Nanobody variants against a bacterial copper chaperone

Target, a bacterial copper chaperone: MITLTIPNMTCGGCAKSVTKALLNVDAQAQIETDPTTRKVQVKSNIEESTLRTALSAAGYPADPA

Starting nanobody, numbered sequentially along the chain: QVQLVESGGGLVQAGGSLRLSCVVSGSISSNTVMGWYRQAPGKQRELVAAIRSETKPSYVDSVKGRFTISKDNAKKTVYLQMNSLKPEDTADYFCNLLDLDDDAGFVWGQGTQVTVSS

Predicted starting complex, target first:
């Protein structure tokens, strides 16, 4: 389980796009988003660095750890 | 229906180069992310590079400086230029389309095999 902060995830529509970008990388990922806090919790077997790369490509880069 | 067709794979010696192409057919929205993934024998499919309709590409660390993703919107084609190839780059390479506006979401190609010999 990792927690990422995504400053561009400001609304529900943005949270949907974040969720799609992560599911594209790992269809089995468990994802919870909170646009109020800009935080995403992800449970995935995929390395964090790969998840961060996918988010950046979708326009939702996560803050550094 | 959107379809993706990859080409350009093959056998190449270490240090060599290949250019992969992915042709998109069908209707796509302006809000898409195109990407290349690869799957080595016995491993999970992993992201290699991605590019959005803007021109800012993203790469995983293992390919930075060696691979370049680009797109030609007029030809509806996404490219992966692979330089300085290593045996660990050997994999089946898949084109991927993620439509951020569509609930169905994403499409995969059939793959093109890249084999890098030592």
């Amino acid at each position: 389980m990792i927690t990422l902060t995504i400053p561009n995830m400001t609304c529900g529509g943005c949270a949907k796009s974040v969720t799609k970008a992560l599911l594209n990388v790992d269809a089995q990922a468990q994802i919870e988003t909170d646009p109020t806090t800009r935080k995403v919790q992800v449970k995935s077997n995929i390395e964090e660095s790969t998840l961060r790369t996918a988010l950046s490509a979708a326009g939702y880069p996560a803050d550094p750890a | 229906q959107v379809q993706l067709v990859e080409s350009g794979g093959g056998l190449v010696q270490a240090g060599g180069s290949l250019r992969l192409s992915c042709v998109v057919s069908g209707s796509i929205s302006s809000n898409t992310v195109m990407g290349w993934y690869r799957q080595a024998p016995g491993k999970q499919r992993e992201l290699v590079a991605a590019i959005r309709s803007e021109t800012k590409p993203s790469y995983v660390d293992s390919v930075k400086g060696r691979f370049t993703i680009s797109k030609d919107n007029a030809k509806k084609t996404v490219y992966l230029q692979m330089n300085s190839l290593k045996p660990e780059d050997t994999a089946d390479y898949f084109c991927n389309l993620l439509d951020l506006d569509d609930d169905a979401g994403f499409v995969w190609g059939q793959g093109t095999q890249v084999t890098v010999s030592s």

All structures and mutation effects were computed, and none was measured experimentally.

1. The mutation p.Phe106Pro replaced a CDR3 phenylalanine that lay against target Asn24. The variant's predicted affinity rose above that of the starting nanobody, making it the current lead. Pro106 still touched Asn24, while target Lys20 gained backbone hydrogen bonds with binder Asp99 and Ala104 and a salt bridge with binder Asp102. Binder Leu100 lost its backbone bond to Lys20, and Leu98 its contact with target Ala21. Proline restricts the backbone and may have settled the loop around the lysine.

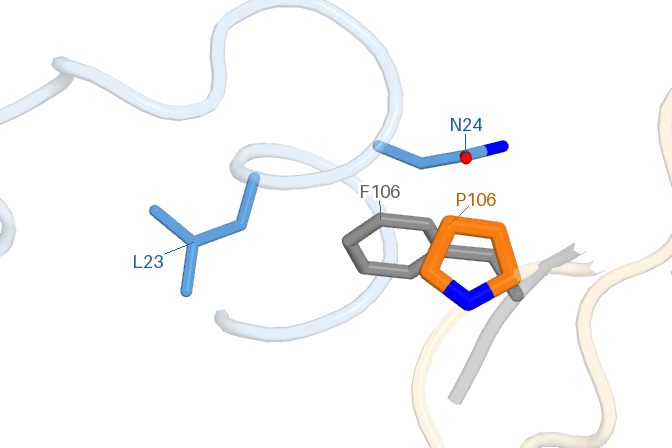
The p.Phe106Pro site near target Leu23 and Asn24, with the old side chain gray, the new one orange and target residues blue. Here and below, any dashes link polar atoms that lie close in one sampled model; the description keeps to bonds found in a majority of the models.

2. In CDR2, p.Ser58Gly removed a side chain that touched target Thr53 and Ala57 and hydrogen-bonded to the Ala57 backbone. Relative to the current lead, the mutation made the nanobody a better predicted binder, and it was carried forward. Gly58 only grazed those residues. In the binder framework, Tyr37 gained a hydrogen bond to the target Asn24 backbone and Leu47 lost contact with target Thr53. Removing the side chain may have let the target helix sit more comfortably.

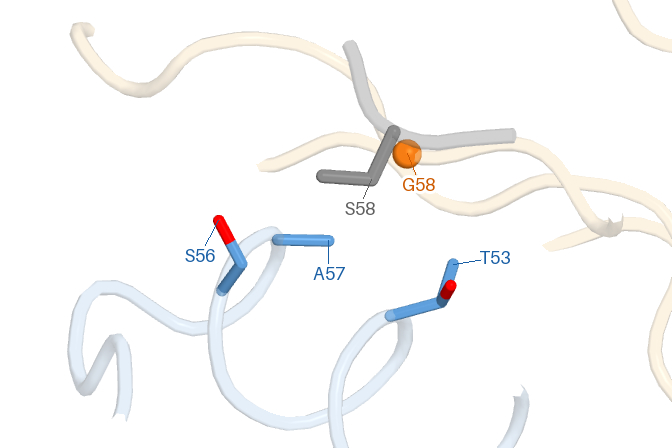
The p.Ser58Gly site with target Thr53, Ser56 and Ala57.

3. In CDR3, p.Asn96Ala removed an amide that hydrogen-bonded to target Asn24. The variant was predicted to bind far worse and was dropped. Ala96 made no stable target contact. Binder Tyr37 also lost its bond to the Asn24 backbone, and binder Asp102 its salt bridge with target Lys20. Asn96 therefore appeared to be a polar anchor that supported other contacts too.

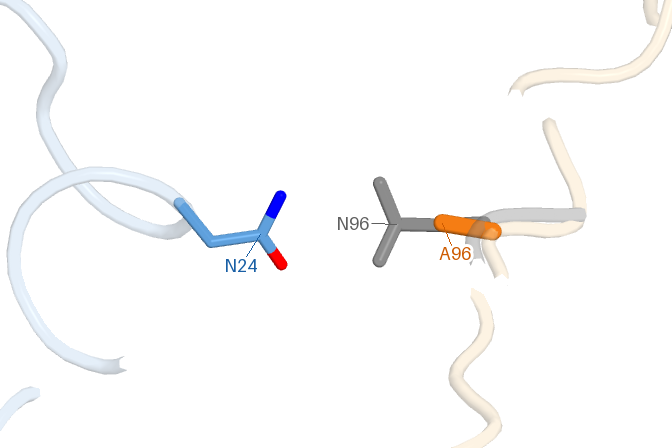
The p.Asn96Ala site with target Asn24.

4. In CDR1, p.Val33Leu lengthened a side chain that rested on target Ala58. The modelled interaction with the target benefited, and this variant became the current lead. Leu33 reached both Ala57 and Ala58 of the target, although binder Thr55 lost a hydrogen bond to the Ala57 backbone. Fuller coverage of these small nonpolar residues probably outweighed that loss.

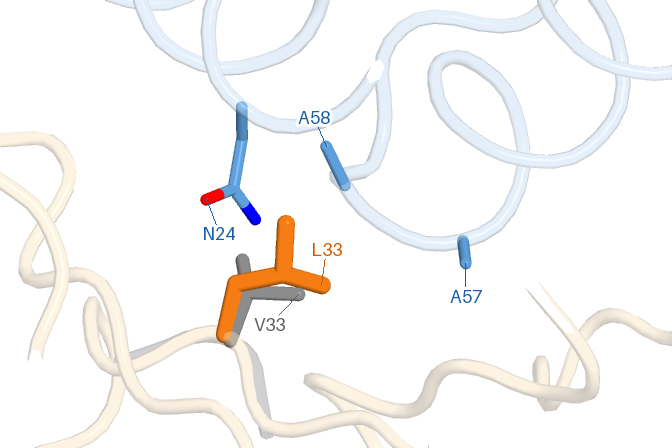
The p.Val33Leu site with target Asn24, Ala57 and Ala58.

5. The mutation p.Leu98Ser changed a CDR3 leucine that lay against target Lys20 and Asn24. Introducing it lowered predicted binding, so leucine stayed. Ser98 hardly reached either residue, binder Asn96 lost its hydrogen bond to Asn24, and binder Leu33 traded contact with target Ala57 for Ala21. Leucine's bulk probably filled space beside the target helix and kept the neighbouring polar contact aligned.

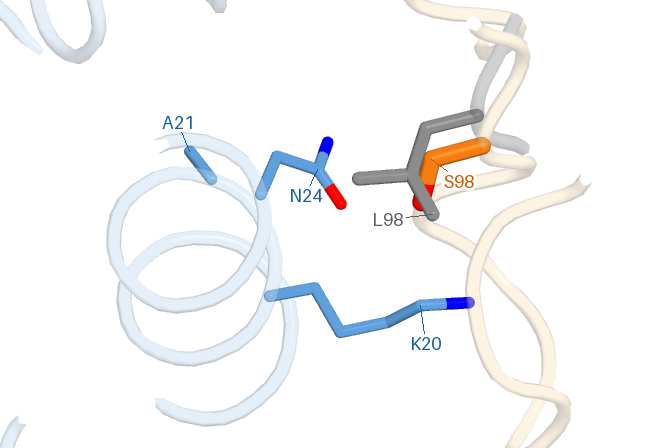
The p.Leu98Ser site with target Lys20, Ala21 and Asn24.

6. In CDR3, p.Asp102Glu lengthened an acidic residue that held target Lys20 through a backbone hydrogen bond and a salt bridge. Predicted affinity stayed about level with the current lead, which was retained. Glu102 kept the backbone bond but formed no salt bridge despite its charge, suggesting that the bridge contributed little.

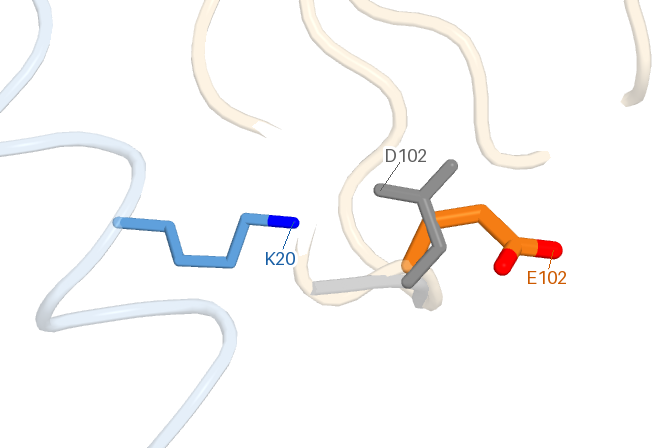
The p.Asp102Glu site with target Lys20.

7. At the same position, p.Asp102Ser removed the charge that paired with target Lys20. Relative to the current lead, the result was a roughly equivalent predicted binder, and it was not adopted. Ser102 preserved the backbone hydrogen bond, which apparently did not depend on an acidic side chain.

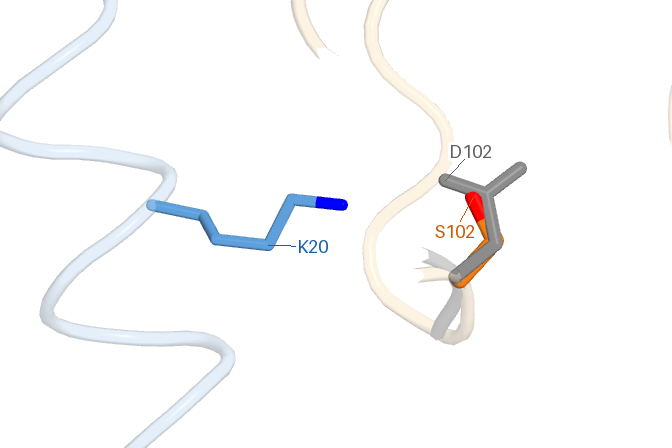
The p.Asp102Ser site with target Lys20.

8. In CDR2, p.Lys56Arg replaced a lysine that only brushed target Ser56 and Ala57. The variant was predicted to bind about equally well, and lysine stayed. Binder Arg56 kept the positive charge and settled against target Ser56, a contact that was probably too peripheral to matter.

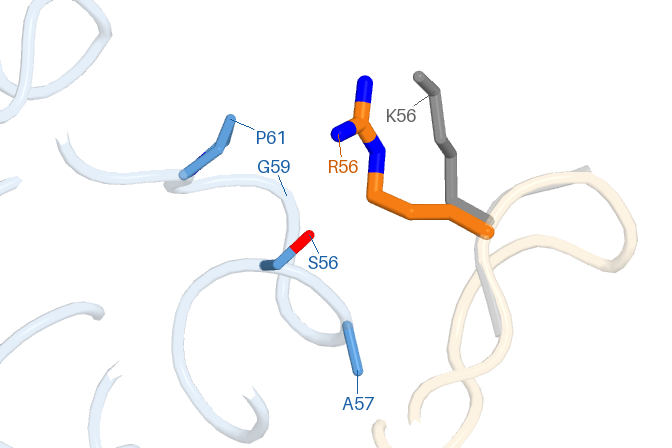
The p.Lys56Arg site with target Ser56, Ala57, Gly59 and Pro61.

9. The mutation p.Gly58Asp added an acidic side chain where the CDR2 glycine had grazed target Thr53 and Ala57. The computed interaction suffered, and glycine was kept. Asp58 touched target Ser56 and Ala57, hydrogen-bonding to the former and to the backbone of the latter. However, binder Tyr37 lost its bond to the target Asn24 backbone and binder Leu47 returned to Thr53, as with serine at position 58. The local gains may have come at the cost of the overall fit.

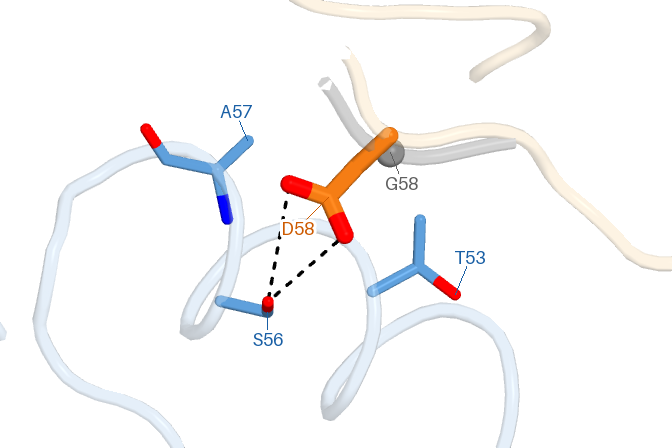
The p.Gly58Asp site with target Thr53, Ser56 and Ala57.

10. In CDR2, p.Arg52Asn shortened a side chain that lay against target Ala58 and hydrogen-bonded to its backbone. Introducing it left predicted binding essentially intact, and the current lead stood. Asn52 scarcely touched target Ala57 and Ala58, but binder Thr55 now contacted Ala57 and bonded to its backbone, while binder Tyr37 reached target Val25. These gains may have offset the lost arginine contacts.

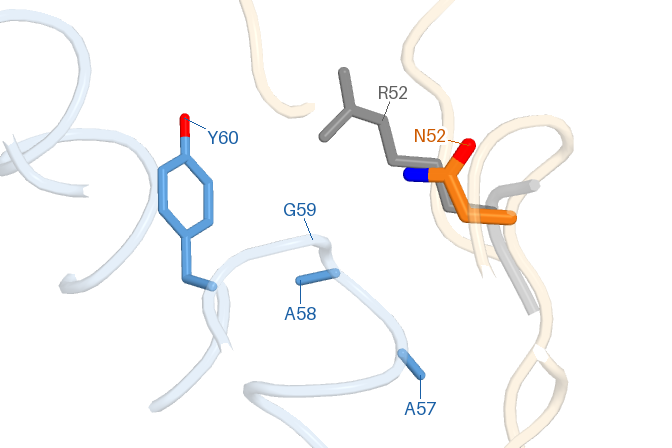
The p.Arg52Asn site with target Ala57, Ala58, Gly59 and Tyr60.

11. The mutation p.Arg52Trp put a large aromatic group in place of the arginine bonded to target Ala58. The variant was predicted to bind far worse and was discarded. Trp52 made only glancing contact with target Ala57 and Ala58. Binder Tyr37 again reached target Val25, but binder Thr55 gained nothing. The rigid rings probably fitted poorly, and the lost hydrogen bond went unreplaced.

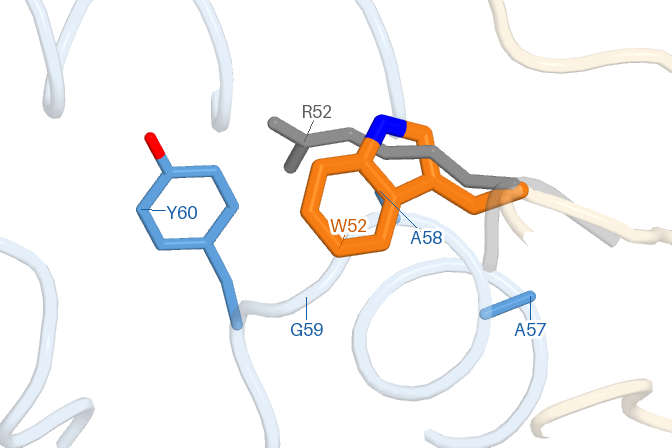
The p.Arg52Trp site with target Ala57, Ala58, Gly59 and Tyr60.

12. In CDR1, p.Leu33Gln placed a polar amide where leucine had covered target Ala57 and Ala58. The predicted interaction suffered greatly, so leucine was retained. Gln33 merely skimmed target Asn24, Ala54, Ala57 and Ala58, although binder Thr55 regained its bond to the Ala57 backbone. Alanine side chains offer an amide no hydrogen-bonding partner, which likely explained the preference for leucine.

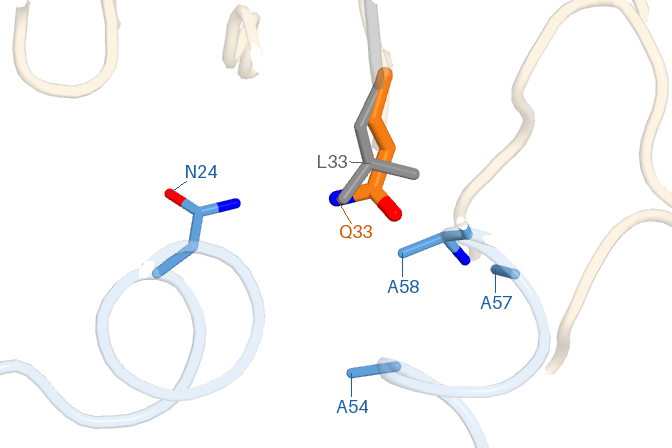
The p.Leu33Gln site with target Asn24, Ala54, Ala57 and Ala58.

13. In CDR3, p.Ala104Gly removed the methyl group from a residue whose backbone hydrogen-bonded to target Lys20. Introducing it left predicted binding about the same, and it was not kept. Gly104 made the same bond, so the methyl group seemed dispensable.

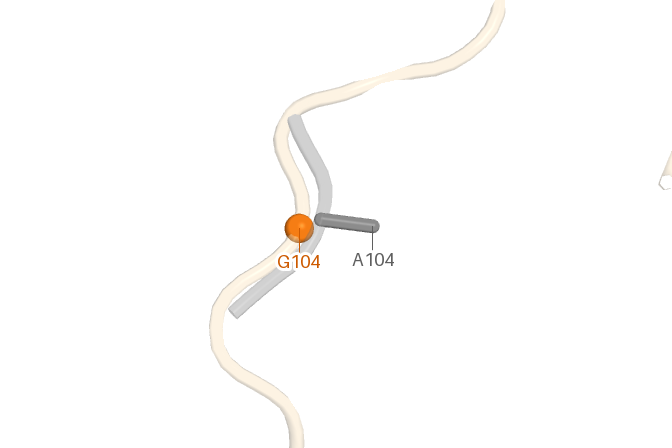
The p.Ala104Gly site, with no target residue close enough to be drawn.

14. The mutation p.Arg52Phe exchanged the arginine that contacted target Ala58 and its backbone for a nonpolar aromatic residue. Predicted affinity sank far below that of the current lead, and arginine stayed. Phe52 hardly reached target Ala57 and Ala58, and no new contacts appeared elsewhere. As with tryptophan, ring bulk seemed a poor substitute for a flexible hydrogen-bond donor at the end of this target helix.

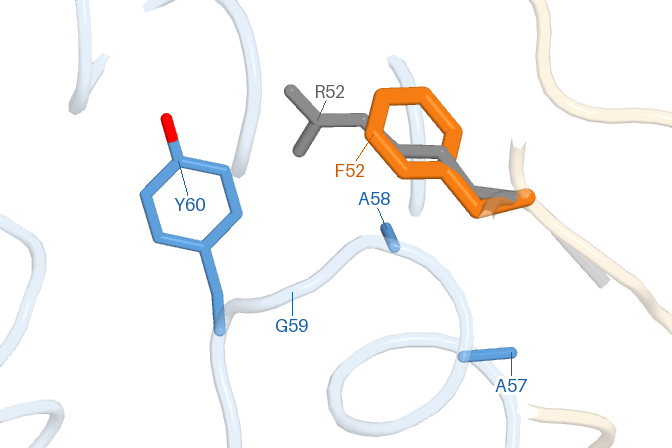
The p.Arg52Phe site with target Ala57, Ala58, Gly59 and Tyr60.

15. In CDR2, p.Gly58Asn added a neutral amide where glycine had lightly touched target Thr53 and Ala57. Relative to the current lead, it made a poorer predicted binder and was dropped. Asn58 lay against target Ser56 and Ala57, binder Thr55 bonded to the Ala57 backbone, and binder Leu47 regained Thr53. These added contacts did not explain the decline. Since serine, aspartate and asparagine all trailed glycine, size or backbone geometry was a likelier cause than charge.

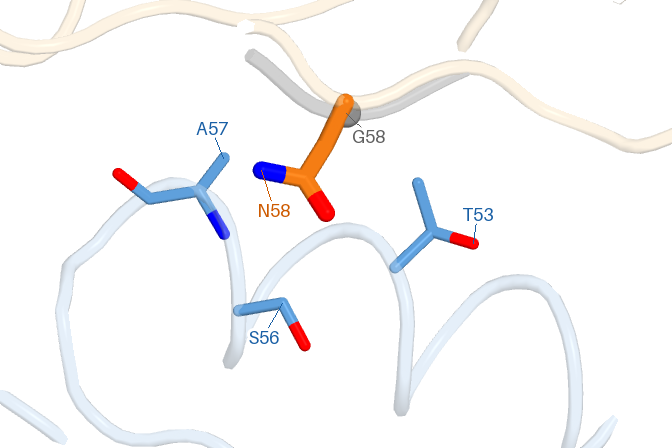
The p.Gly58Asn site with target Thr53, Ser56 and Ala57.

16. The mutation p.Ala104Ile enlarged the CDR3 alanine that met target Lys20 through its backbone. The variant was predicted to bind about equally well and was not adopted. Ile104 kept the hydrogen bond and added no contact, probably because its side chain pointed away from the target.

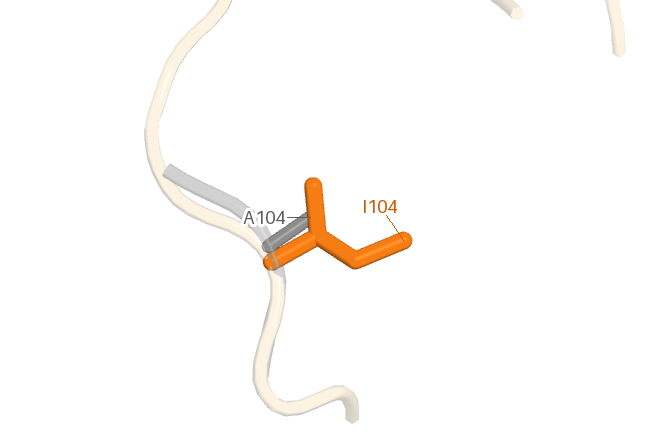
The p.Ala104Ile site, with no target residue close enough to be drawn.

17. In CDR3, p.Asp103Ser neutralized a residue in marginal contact with target Lys20. The modelled interaction was essentially unaffected, and aspartate stayed. Ser103 was similarly marginal, suggesting that a negative charge merely near the lysine added little.

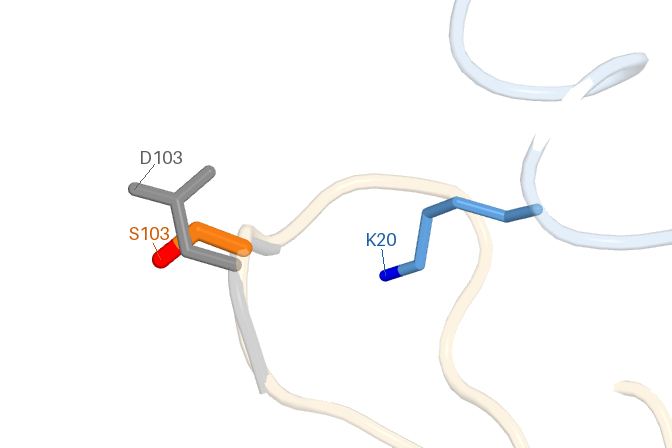
The p.Asp103Ser site with target Lys20.

18. The mutation p.Asp102Ala trimmed the aspartate that formed a salt bridge and a backbone hydrogen bond with target Lys20. Introducing it left predicted binding about level, and the current lead was unchanged. Ala102 kept only the backbone bond. Together with the glutamate and serine variants, this pointed to the main chain as the useful part of the residue.

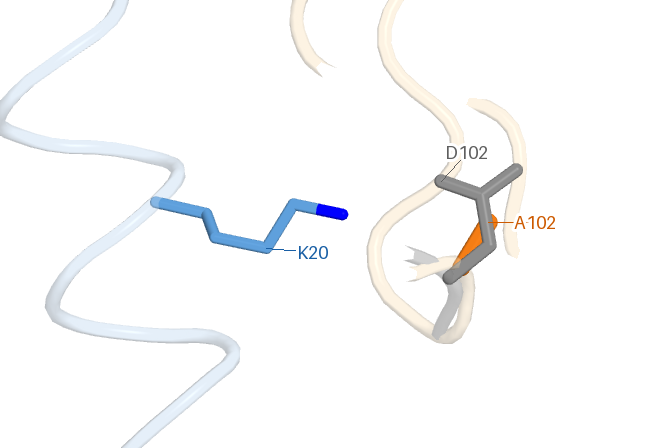
The p.Asp102Ala site with target Lys20.

19. In CDR2, p.Arg52Ile substituted a branched nonpolar residue for the arginine bonded to the target Ala58 backbone. Predicted affinity fell below that of the current lead, and the mutation was rejected. Ile52 only brushed target Ala57 and Ala58, with no compensating contacts. Its lack of a side-chain donor probably caused the loss, while its smaller size may have made it less disruptive than the aromatics.

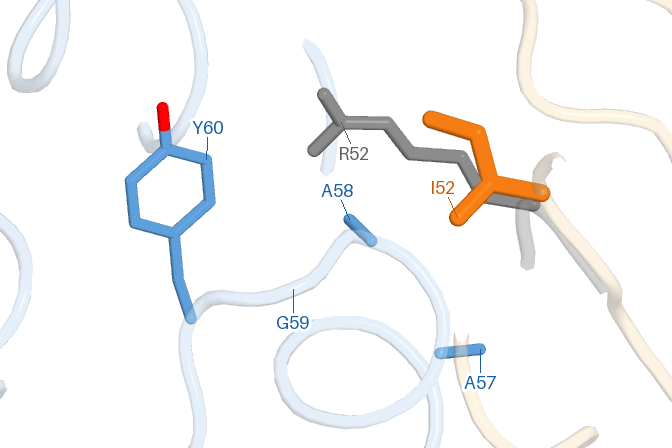
The p.Arg52Ile site with target Ala57, Ala58, Gly59 and Tyr60.

The best design was p.Val33Leu/p.Ser58Gly/p.Phe106Pro. It was predicted to bind far better than the starting nanobody, with a confidently modelled interface.

Final sequence: QVQLVESGGGLVQAGGSLRLSCVVSGSISSNTLMGWYRQAPGKQRELVAAIRSETKPGYVDSVKGRFTISKDNAKKTVYLQMNSLKPEDTADYFCNLLDLDDDAGPVWGQGTQVTVSS

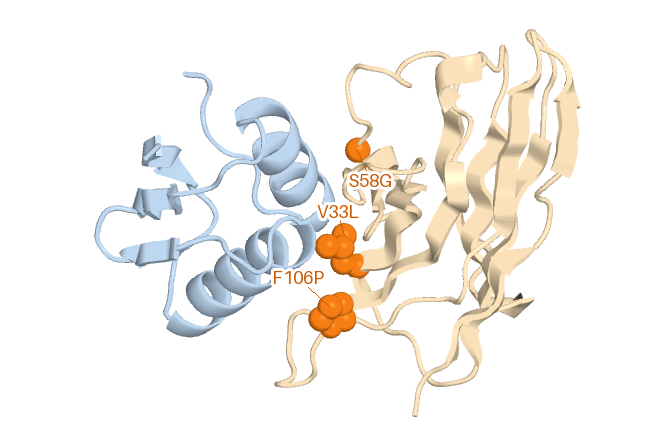
The whole final complex, with the target pale blue, the binder pale orange and the side chains that differ from the start as orange spheres.

Overall, the predictions favored a binder that engaged two helical patches of the target. At the first, target Asn24 called for an amide at binder position 96 and nonpolar bulk such as leucine at 98, with framework Tyr37 bonding to its backbone. Target Lys20 was held by the binder backbone at 99, 102 and 104, in a loop that fared better with proline at 106. The side chains tried at 102, 103 and 104 made little difference.

At the second patch, around target Ala57 and Ala58, the predictions favored leucine at binder position 33, glycine at 58 and a polar hydrogen-bond donor, arginine or asparagine, at 52. They disfavored shrinking binder residues 96 or 98, a polar amide at 33, aromatic or branched nonpolar residues at 52, and every side chain tried at 58, even those that added hydrogen bonds.